# Shaping a nanobody against an AIG2-like protein

The starting design is a 122-residue nanobody modelled against a gamma-glutamylcyclotransferase AIG2-like domain-containing protein from the TACK group. All structures and binding effects here are predictions, not measurements, and may be mistaken.

Target sequence: MPGVDIWYFAFGSNMSTRRMKKAIGHWNDARRAILRGYEAGFFSYSQQWGCGVLDLVEREGANVPGVAYLIDDERANVLDRYEGVPSIARRLHVRVEVEGLGEVDAYTYVMVDRRKFVQPSKAYLDSLVSGLREWGYGERVEEILRRARSPGS

Starting nanobody: QVQLVESGGGLVQAGGSLRLSCAASGSTFGIDVMGWYRQAPGKQRELVAVINSDGNTYYADSVEGRSTISSDNAKNTVYLQLSSLKPEDTAVYYCNARRRIDWDAFEYEDYWGQGTQVTVSS

Backbone model:
Amino acid sequence: MPGVDIWYFAFGSNMSTRRMKKAIGHWNDARRAILRGYEAGFFSYSQQWGCGVLDLVEREGANVPGVAYLIDDERANVLDRYEGVPSIARRLHVRVEVEGLGEVDAYTYVMVDRRKFVQPSKAYLDSLVSGLREWGYGERVEEILRRARSPGS
Amino acid sequence: QVQLVESGGGLVQAGGSLRLSCAASGSTFGIDVMGWYRQAPGKQRELVAVINSDGNTYYADSVEGRSTISSDNAKNTVYLQLSSLKPEDTAVYYCNARRRIDWDAFEYEDYWGQGTQVTVSS
């Protein structure tokens, strides 16, 4: 299916362009983006990472920093396989505010099975922090690290 | 090549407890997650509990609060303590070990044990 480009919103480890290049090789554009009305937290286990990873929950008044990648349908299908669609993850239709473009229709991935908290690994957190800093989200790092700590530990 | 040897399965009354053990041997360098899956007759294999090299654990909802996974890194062994057992816990329990090859490309190798039967009578 040639020529159909879609916006993919990455809010986790896929904010790292090094990781995205290994996953899909190419994108037509990549920009900072904000997803409003959601909160990111460590609610899901990833067999790929072997730990808790970021996932989304609806939360009025909250927002999630990320990267919007413009990709073709073929590459979106490759990402579906990476994320384990449909049994592990599913696409979620969202509107995101893309730097320089305003609000656009996009999709993101959310995990099918969610919990109150699943502990992330140091390796995952390092990847996440690296991605946040790559895109100038350094001010968001401390909040994410606080969310990575289990209450009572 | 990694070899996983499970033990500790058997027949137990409902409400009872079992401790499963899994010893890993061979080329164990790079194993970053170990744990337990189970498969009941006619069902798909499902995750029970895992522990990673940071010591962090994850449990399926069905066994949360009734199970504890732990590791003895000196012996390359993981343990699963199951308590308050129910007939629904009846399954073959498989040990799994995962070796990470490339973090950025999600390349890893899975190794599986032969399984140990757990049967919980009512």
């Amino acid at each position: 299916m040639p020529g159909v480009d879609i916006w993919y919103f990455a809010f986790g480890s896929n904010m790292s362009t090094r990781r995205m290049k290994k996953a899909i090789g190419h994108w037509n554009d990549a920009r900072r983006a904000i997803l409003r009305g959601y909160e990111a937290g460590f609610f899901s286990y990833s067999q790929q990472w072997g730990c808790g990873v970021l996932d989304l929950v609806e939360r009025e008044g909250a927002n999630v920093p990320g990267v919007a990648y413009l990709i073709d349908d073929e590459r979106a299908n490759v990402l579906d396989r990476y994320e384990g669609v449909p049994s592990i993850a599913r696409r979620l239709h969202v509107r995101v505010e893309v730097e320089g473009l305003g609000e656009v229709d996009a999709y993101t991935y959310v995990m099918v099975d969610r919990r109150k908290f699943v502990q992330p690994s140091k390796a995952y957190l390092d990847s996440l922090v690296s991605g946040l800093r790559e895109w100038g989200y350094g001010e968001r790092v401390e909040e994410i690290l606080r969310r990575a700590r289990s209450p009572g530990s | 090549q990694v070899q996983l040897v499970e033990s500790g399965g058997g027949l137990v009354q409902a409400g009872g407890s079992l401790r499963l053990s899994c010893a890993a041997s061979g080329s164990t360098f790079g194993i970053d997650v170990m744990g337990w899956y189970r498969q009941a007759p006619g069902k798909q294999r499902e995750l029970v509990a895992v522990i990673n090299s940071d010591g962090n654990t994850y449990y399926a909802d069905s066994v949360e609060g009734r199970s504890t996974i732990s590791s003895d890194n000196a012996k390359n062994t993981v343990y699963l303590q199951l308590s308050s057992l129910k007939p629904e816990d009846t399954a073959v329990y498989y040990c799994n070990a995962r070796r990470r090859i490339d973090w950025d490309a999600f390349e890893y190798e899975d190794y599986w044990g032969q399984g140990t039967q757990v049967t919980v009578s009512s």

Numbering runs sequentially along each chain, not by an antibody scheme. The nanobody's CDR2 loop lies along target Tyr45 and the stretch from Arg115 to Lys122, while framework residues Asp61 and Glu64 form salt bridges with target Arg115. Its CDR3 loop meets the target's Gln47–Trp49 loop, Tyr82, and a basic helix carrying Arg18, Arg19 and Lys22.

Each candidate adds substitutions to the parent, the best nanobody so far.

## 1. N52R+F106N

Problem: Binder Asn52 grazes target Gly50, Cys51 and Ser121, while binder Phe106 nestles among target Arg19, Gln48, Trp49 and Tyr82. Does the N52R+F106N candidate lose affinity?

Solution: Yes, predicted affinity falls sharply, and no reliable pose emerges. Lost aromatic packing, crowding by arginine, or both may be responsible.

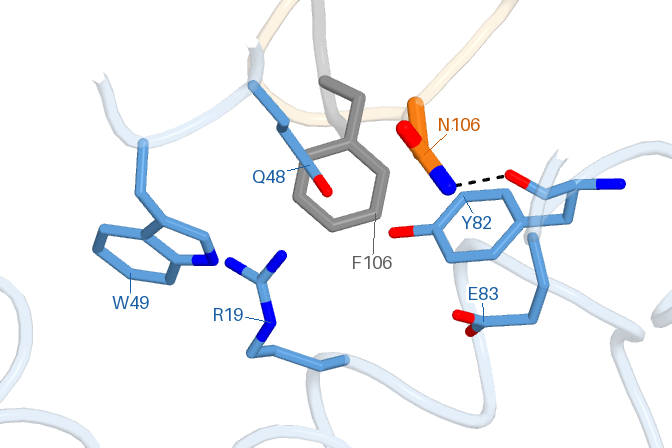
F106N beside target Arg19, Gln48, Trp49 and Tyr82, with the old side chain gray, the new one orange and target residues blue. Only one of the repeated predictions is pictured each time, with dashes for its possible hydrogen bonds; the discussion ignores those that don't recur across predictions.

## 2. Y59N+D102A

Problem: The backbone of binder Tyr59 hydrogen-bonds to target Arg115, and binder Asp102 forms a salt bridge with target Lys22. Is binding impaired by Y59N+D102A?

Solution: Yes, modelled binding is badly impaired. The nanobody cannot be placed with confidence, so neither substitution can be singled out.

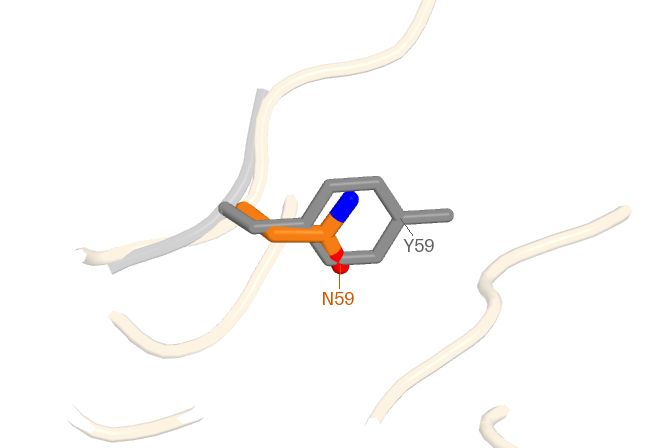
Y59N, with the candidate laid onto the parent's pose.

## 3. V50I+F106S

Problem: Binder Val50 rests against target Tyr45, and binder Phe106 against target Trp49 and its neighbours. Is V50I+F106S an upgrade?

Solution: No, a large predicted downgrade, with no dependable pose. Serine probably cannot replace the ring's packing, though isoleucine's extra bulk may also matter.

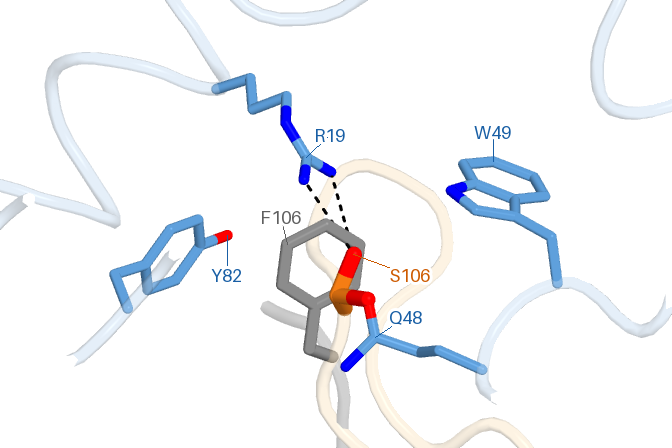
F106S with target Arg19, Gln48, Trp49 and Tyr82.

## 4. V33E+N56Y+F106R

Problem: Binder Val33, in CDR1, touches target Gly50, binder Asn56 meets target Gln119 and Pro120, and binder Phe106 adjoins target Arg19. Would swapping the parent for V33E+N56Y+F106R improve our hit?

Solution: No, a major computed setback, and the starting design stays. The pose is uncertain, but placing charges at two nonpolar contacts is plausibly costly.

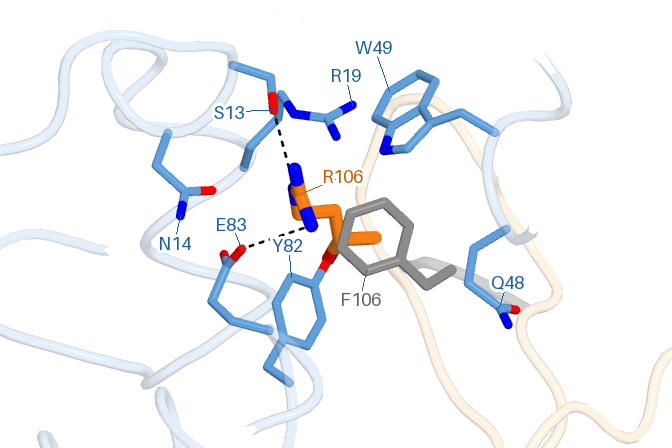
F106R with target residues including Arg19, Trp49, Tyr82 and Glu83.

## 5. Y58F+A105F+F106L

Problem: Binder Tyr58 lies against target Tyr45, Arg115 and Val118, hydrogen-bonding to the arginine. Binder Ala105 skims target Tyr82, which binder Phe106 also contacts. Is Y58F+A105F+F106L better, worse or the same for binding?

Solution: Far better, by prediction, and it becomes the parent. Phe58 keeps the packing without the hydrogen bond, Phe105 reaches target Lys22, and Leu106 retains target Gln48 and Trp49. Binder Asp102 loses its salt bridge. Redistributed hydrophobic bulk may help, but the credit cannot be divided.

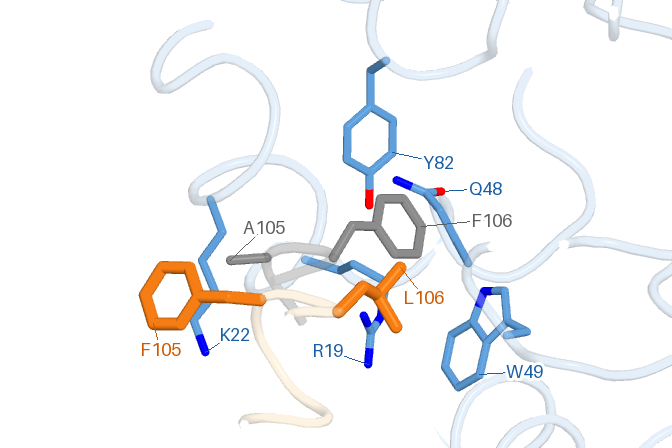
F106L and A105F with target Arg19, Lys22, Gln48, Trp49 and Tyr82.

## 6. G30S

Problem: Binder Gly30, in CDR1, has no lasting target contact. Is the G30S candidate a weaker or stronger partner?

Solution: Weaker, the prediction suggests. Ser30 makes no steady contact either, but CDR3 contacts shift: binder Asp102 regains its salt bridge, and target Arg19 trades a hydrogen bond with binder Trp103 for packing with binder Leu106. The effect seems indirect.

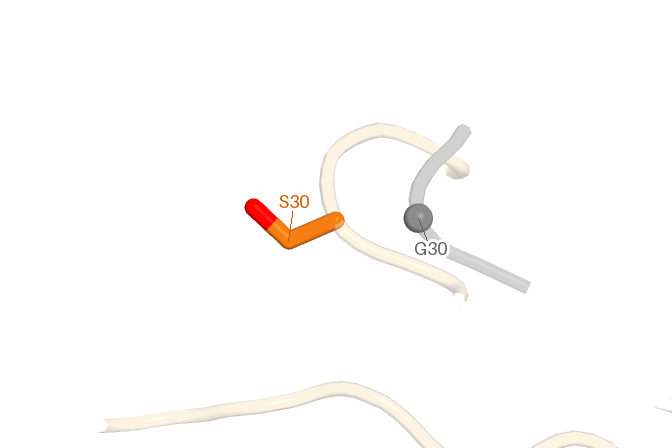
G30S in close-up.

## 7. W103S

Problem: Binder Trp103 leans on target Trp49 and Ala123, and its backbone hydrogen-bonds to target Arg19. Does the W103S candidate lose affinity?

Solution: No, it gains predicted affinity and is carried forward. Ser103 only brushes target Arg18 and Lys22. Binder Phe105 leaves target Lys22 for the vacated Trp49 and Ala123, while binder Leu106 trades target Gln48 for Arg19. Removing tryptophan apparently lets its neighbours fit better.

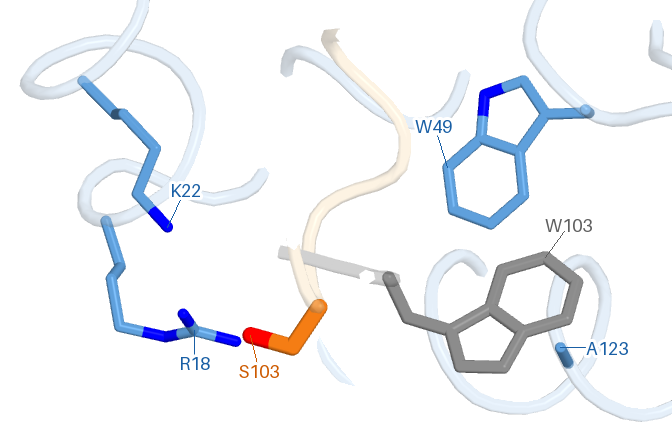
W103S with target Arg18, Lys22, Trp49 and Ala123.

## 8. D32F+E109K

Problem: Neither binder Asp32, in CDR1, nor Glu109, in CDR3, consistently touches the target. Is binding impaired by D32F+E109K?

Solution: Yes, severely, as modelled. Neither new residue engages, and binder Asp54 loses its packing against target Ser121. These contacts explain little, though added positive charge may suit this basic site poorly.

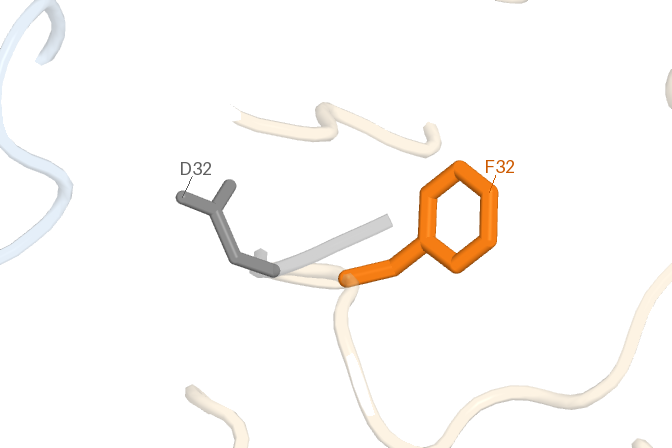
D32F in close-up.

## 9. F29S+D32F

Problem: Binder Phe29 and Asp32, both in CDR1, lack stable target contacts. Is F29S+D32F an upgrade?

Solution: Yes, a predicted upgrade, and the new parent. Phe32 now settles against target Trp49 and Gly50. Since it did not in candidate 8, its value seems to depend on context: Ser29 may help, or Lys109 may have interfered.

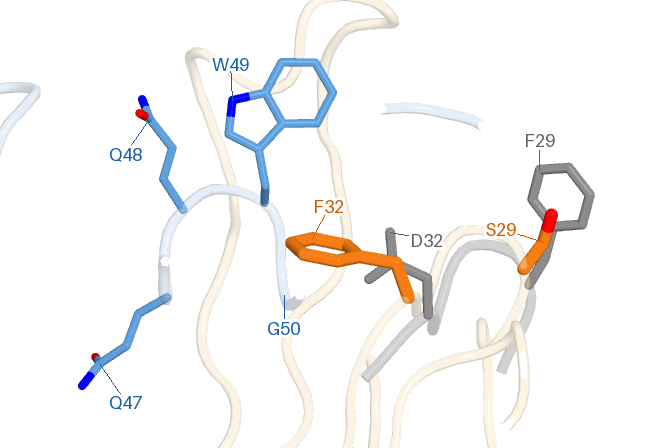
D32F and F29S with target Gln47, Gln48, Trp49 and Gly50.

## 10. F58W+R98L

Problem: Binder Phe58 sits against target Tyr45, Arg115 and Val118, and binder Arg98 hydrogen-bonds to the backbone of target Gln47. Would adopting F58W+R98L improve our hit?

Solution: No, a large predicted setback, with no trustworthy pose. Tryptophan may be too big, and leucine's side chain cannot supply arginine's hydrogen bond.

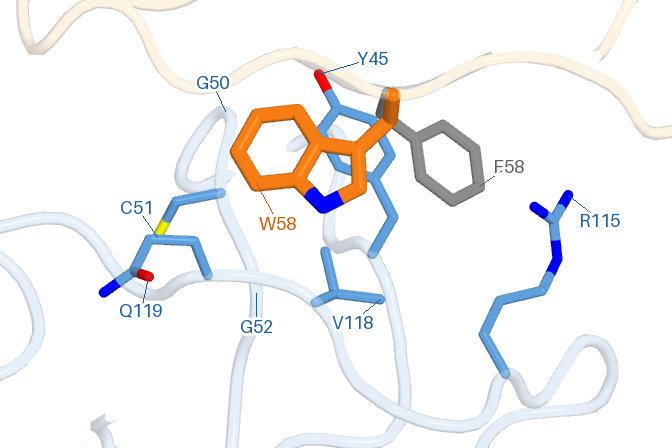
F58W laid onto the parent's pose, near target Tyr45, Arg115 and Val118.

## 11. N56L

Problem: Binder Asn56, in CDR2, rests on target Gln119. Is N56L better, worse or the same as the parent?

Solution: Worse, as computed. Leu56 keeps that contact, so the cause is unclear; this polar edge may prefer a polar partner.

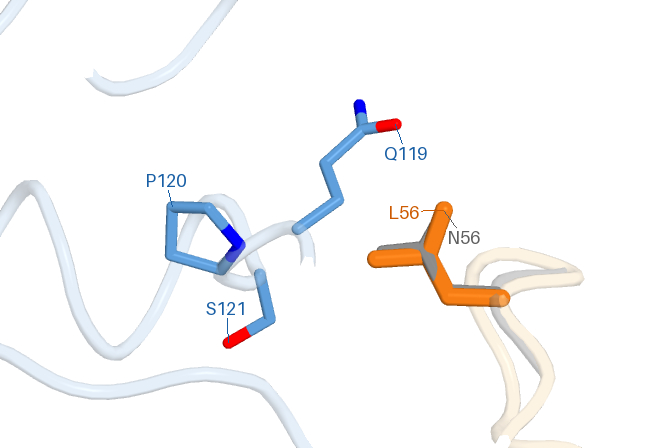
N56L with target Gln119, Pro120 and Ser121.

## 12. N56R

Problem: Arginine puts a long, charged side chain where binder Asn56 meets target Gln119. Does N56R make a weaker or stronger partner?

Solution: Much weaker in the prediction, although Arg56 keeps the packing and adds a hydrogen bond to Gln119. Its size, or its charge near a basic surface, may outweigh that bond.

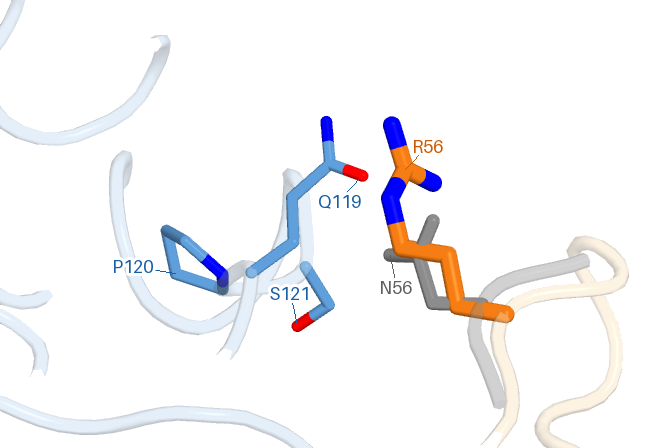
N56R with target Gln119, Pro120 and Ser121.

## 13. F32L+S103K+F105V

Problem: Binder Phe32 and Phe105 both contact target Trp49, while binder Ser103 just reaches target Lys22. Does F32L+S103K+F105V lose affinity?

Solution: Yes, predicted affinity drops. Leu32 only grazes the target, Val105 keeps target Trp49 but loses Ala123, and Lys103 presses against the like charge of target Arg18. Thinner packing and repulsion could each contribute.

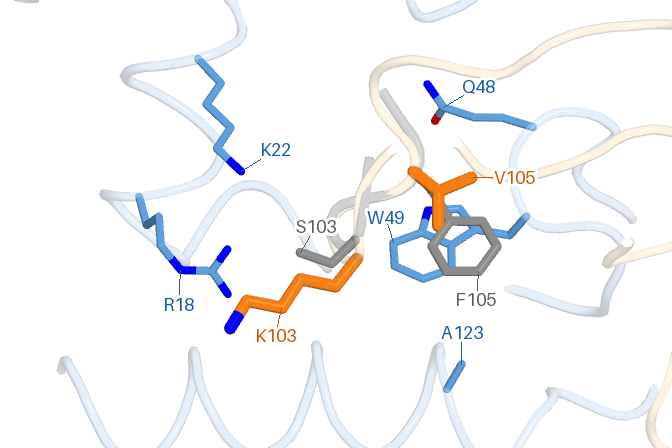
F105V and S103K with target Arg18, Lys22, Gln48, Trp49 and Ala123.

## 14. L106K

Problem: Binder Leu106 now sits among target Arg19, Lys22, Ala23 and Tyr82. Is binding impaired by L106K?

Solution: Yes, computed binding suffers. Lys106 leaves the basic helix, hydrogen-bonding to target Gln48 and touching Trp49 and Tyr82. Charge repulsion probably discourages it from filling leucine's place.

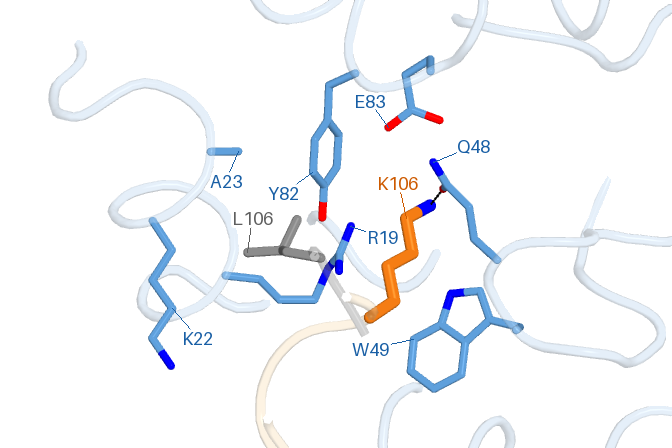
L106K with target Arg19, Lys22, Ala23, Gln48, Trp49 and Tyr82.

## 15. F105A+L106F+E107I

Problem: Binder Phe105 spans target Trp49 and Ala123, binder Leu106 meets the basic helix, and binder Glu107 hydrogen-bonds to target Tyr82. Is F105A+L106F+E107I an upgrade?

Solution: No, a modelled downgrade. Ala105 misses target Ala123, Phe106 misses target Ala23, and Ile107 disengages. Any of these losses could matter.

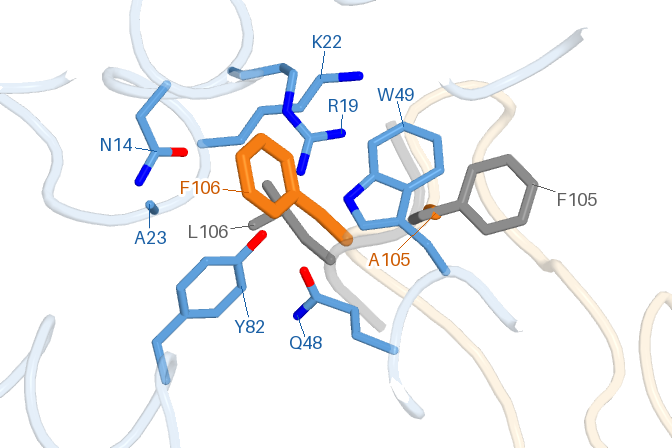
L106F and F105A with target Arg19, Lys22, Ala23, Trp49 and Tyr82.

## 16. D54G

Problem: Binder Asp54, in CDR2, touches target Ser121 and hydrogen-bonds to the backbone of target Lys122. Would switching to D54G improve our hit?

Solution: No, a predicted setback. Gly54 loses both contacts, presumably because it has no side chain to offer.

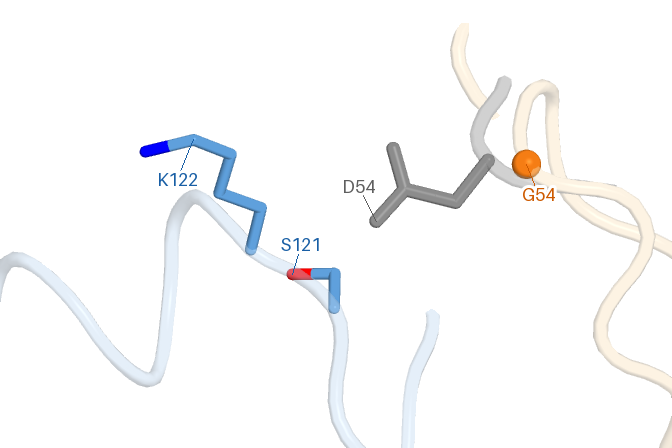
D54G with target Ser121 and Lys122.

## 17. S103A

Problem: Binder Ser103 makes only glancing contact with target Lys22. Is S103A better, worse or the same?

Solution: About the same, by prediction, so the parent stays. Ala103 has no persistent contact, suggesting that serine's hydroxyl matters little.

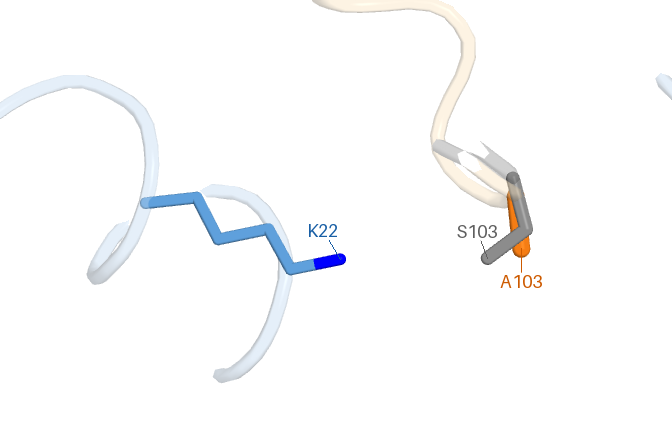
S103A with target Lys22.

## 18. D54N

Problem: Asparagine is a neutral lookalike for binder Asp54, which engages target Ser121 and Lys122. Does D54N make a weaker or stronger partner?

Solution: Much weaker, as modelled. Asn54 scarcely reaches either residue. The negative charge probably suits the backbone NH at the start of this target helix, though the contacts do not explain why asparagine costs more than glycine.

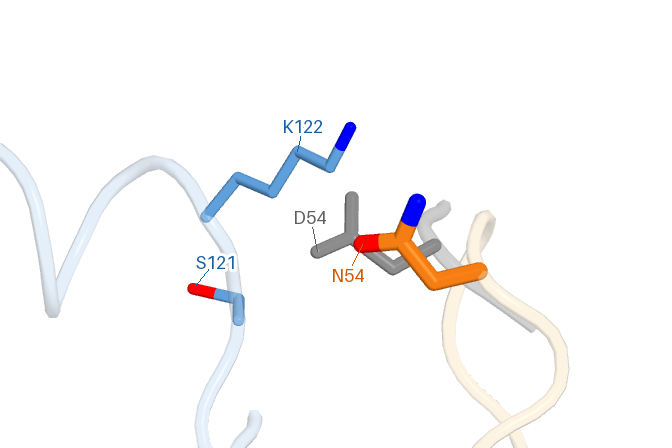
D54N with target Ser121 and Lys122.

## What this target wants

The best design is candidate 9, carrying F29S+D32F+Y58F+W103S+A105F+F106L. It is predicted to bind far better than the start, with a confidently modelled interface.

Final nanobody: QVQLVESGGGLVQAGGSLRLSCAASGSTSGIFVMGWYRQAPGKQRELVAVINSDGNTFYADSVEGRSTISSDNAKNTVYLQLSSLKPEDTAVYYCNARRRIDSDFLEYEDYWGQGTQVTVSS

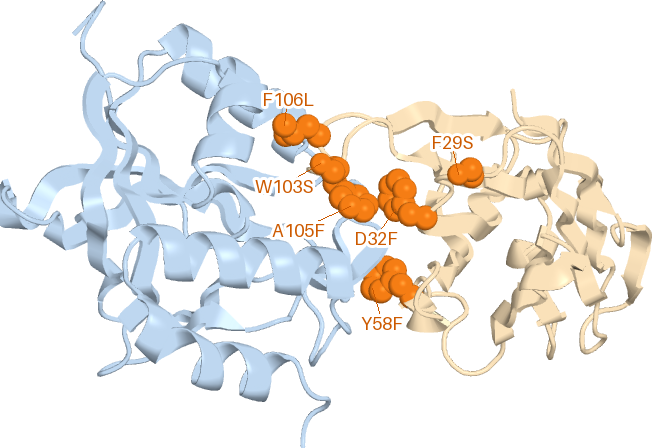
The final complex, with the target pale blue, the binder pale orange and side chains that differ from the start as orange spheres.

The predictions favor hydrophobic packing around target Trp49, supplied by binder Phe32 and Phe105, with Leu106 against the target's basic helix and Tyr82. These residues arrived in combinations, so their separate contributions are uncertain. A small serine or alanine at binder position 103 appears to leave the packing room.

In CDR2, the predictions favor negatively charged Asp54 and compact, polar Asn56, while Val50 and Phe58 cover target Tyr45. Acidic binder residues answer the target's positive charges, though none of these pairings is tested directly: Asp61 and Glu64 meet target Arg115, and Asp104 meets target Arg18 and Lys22. Binder Arg98 and Glu107 add hydrogen bonds to target Gln47 and Tyr82, respectively.

The predictions discourage positive charge at binder positions 56 and 106, leucine at 56, tryptophan at 103 once Phe105 is present, and loss of the acid at 54. Small polar residues at 106 also look risky, although they appear only alongside other substitutions.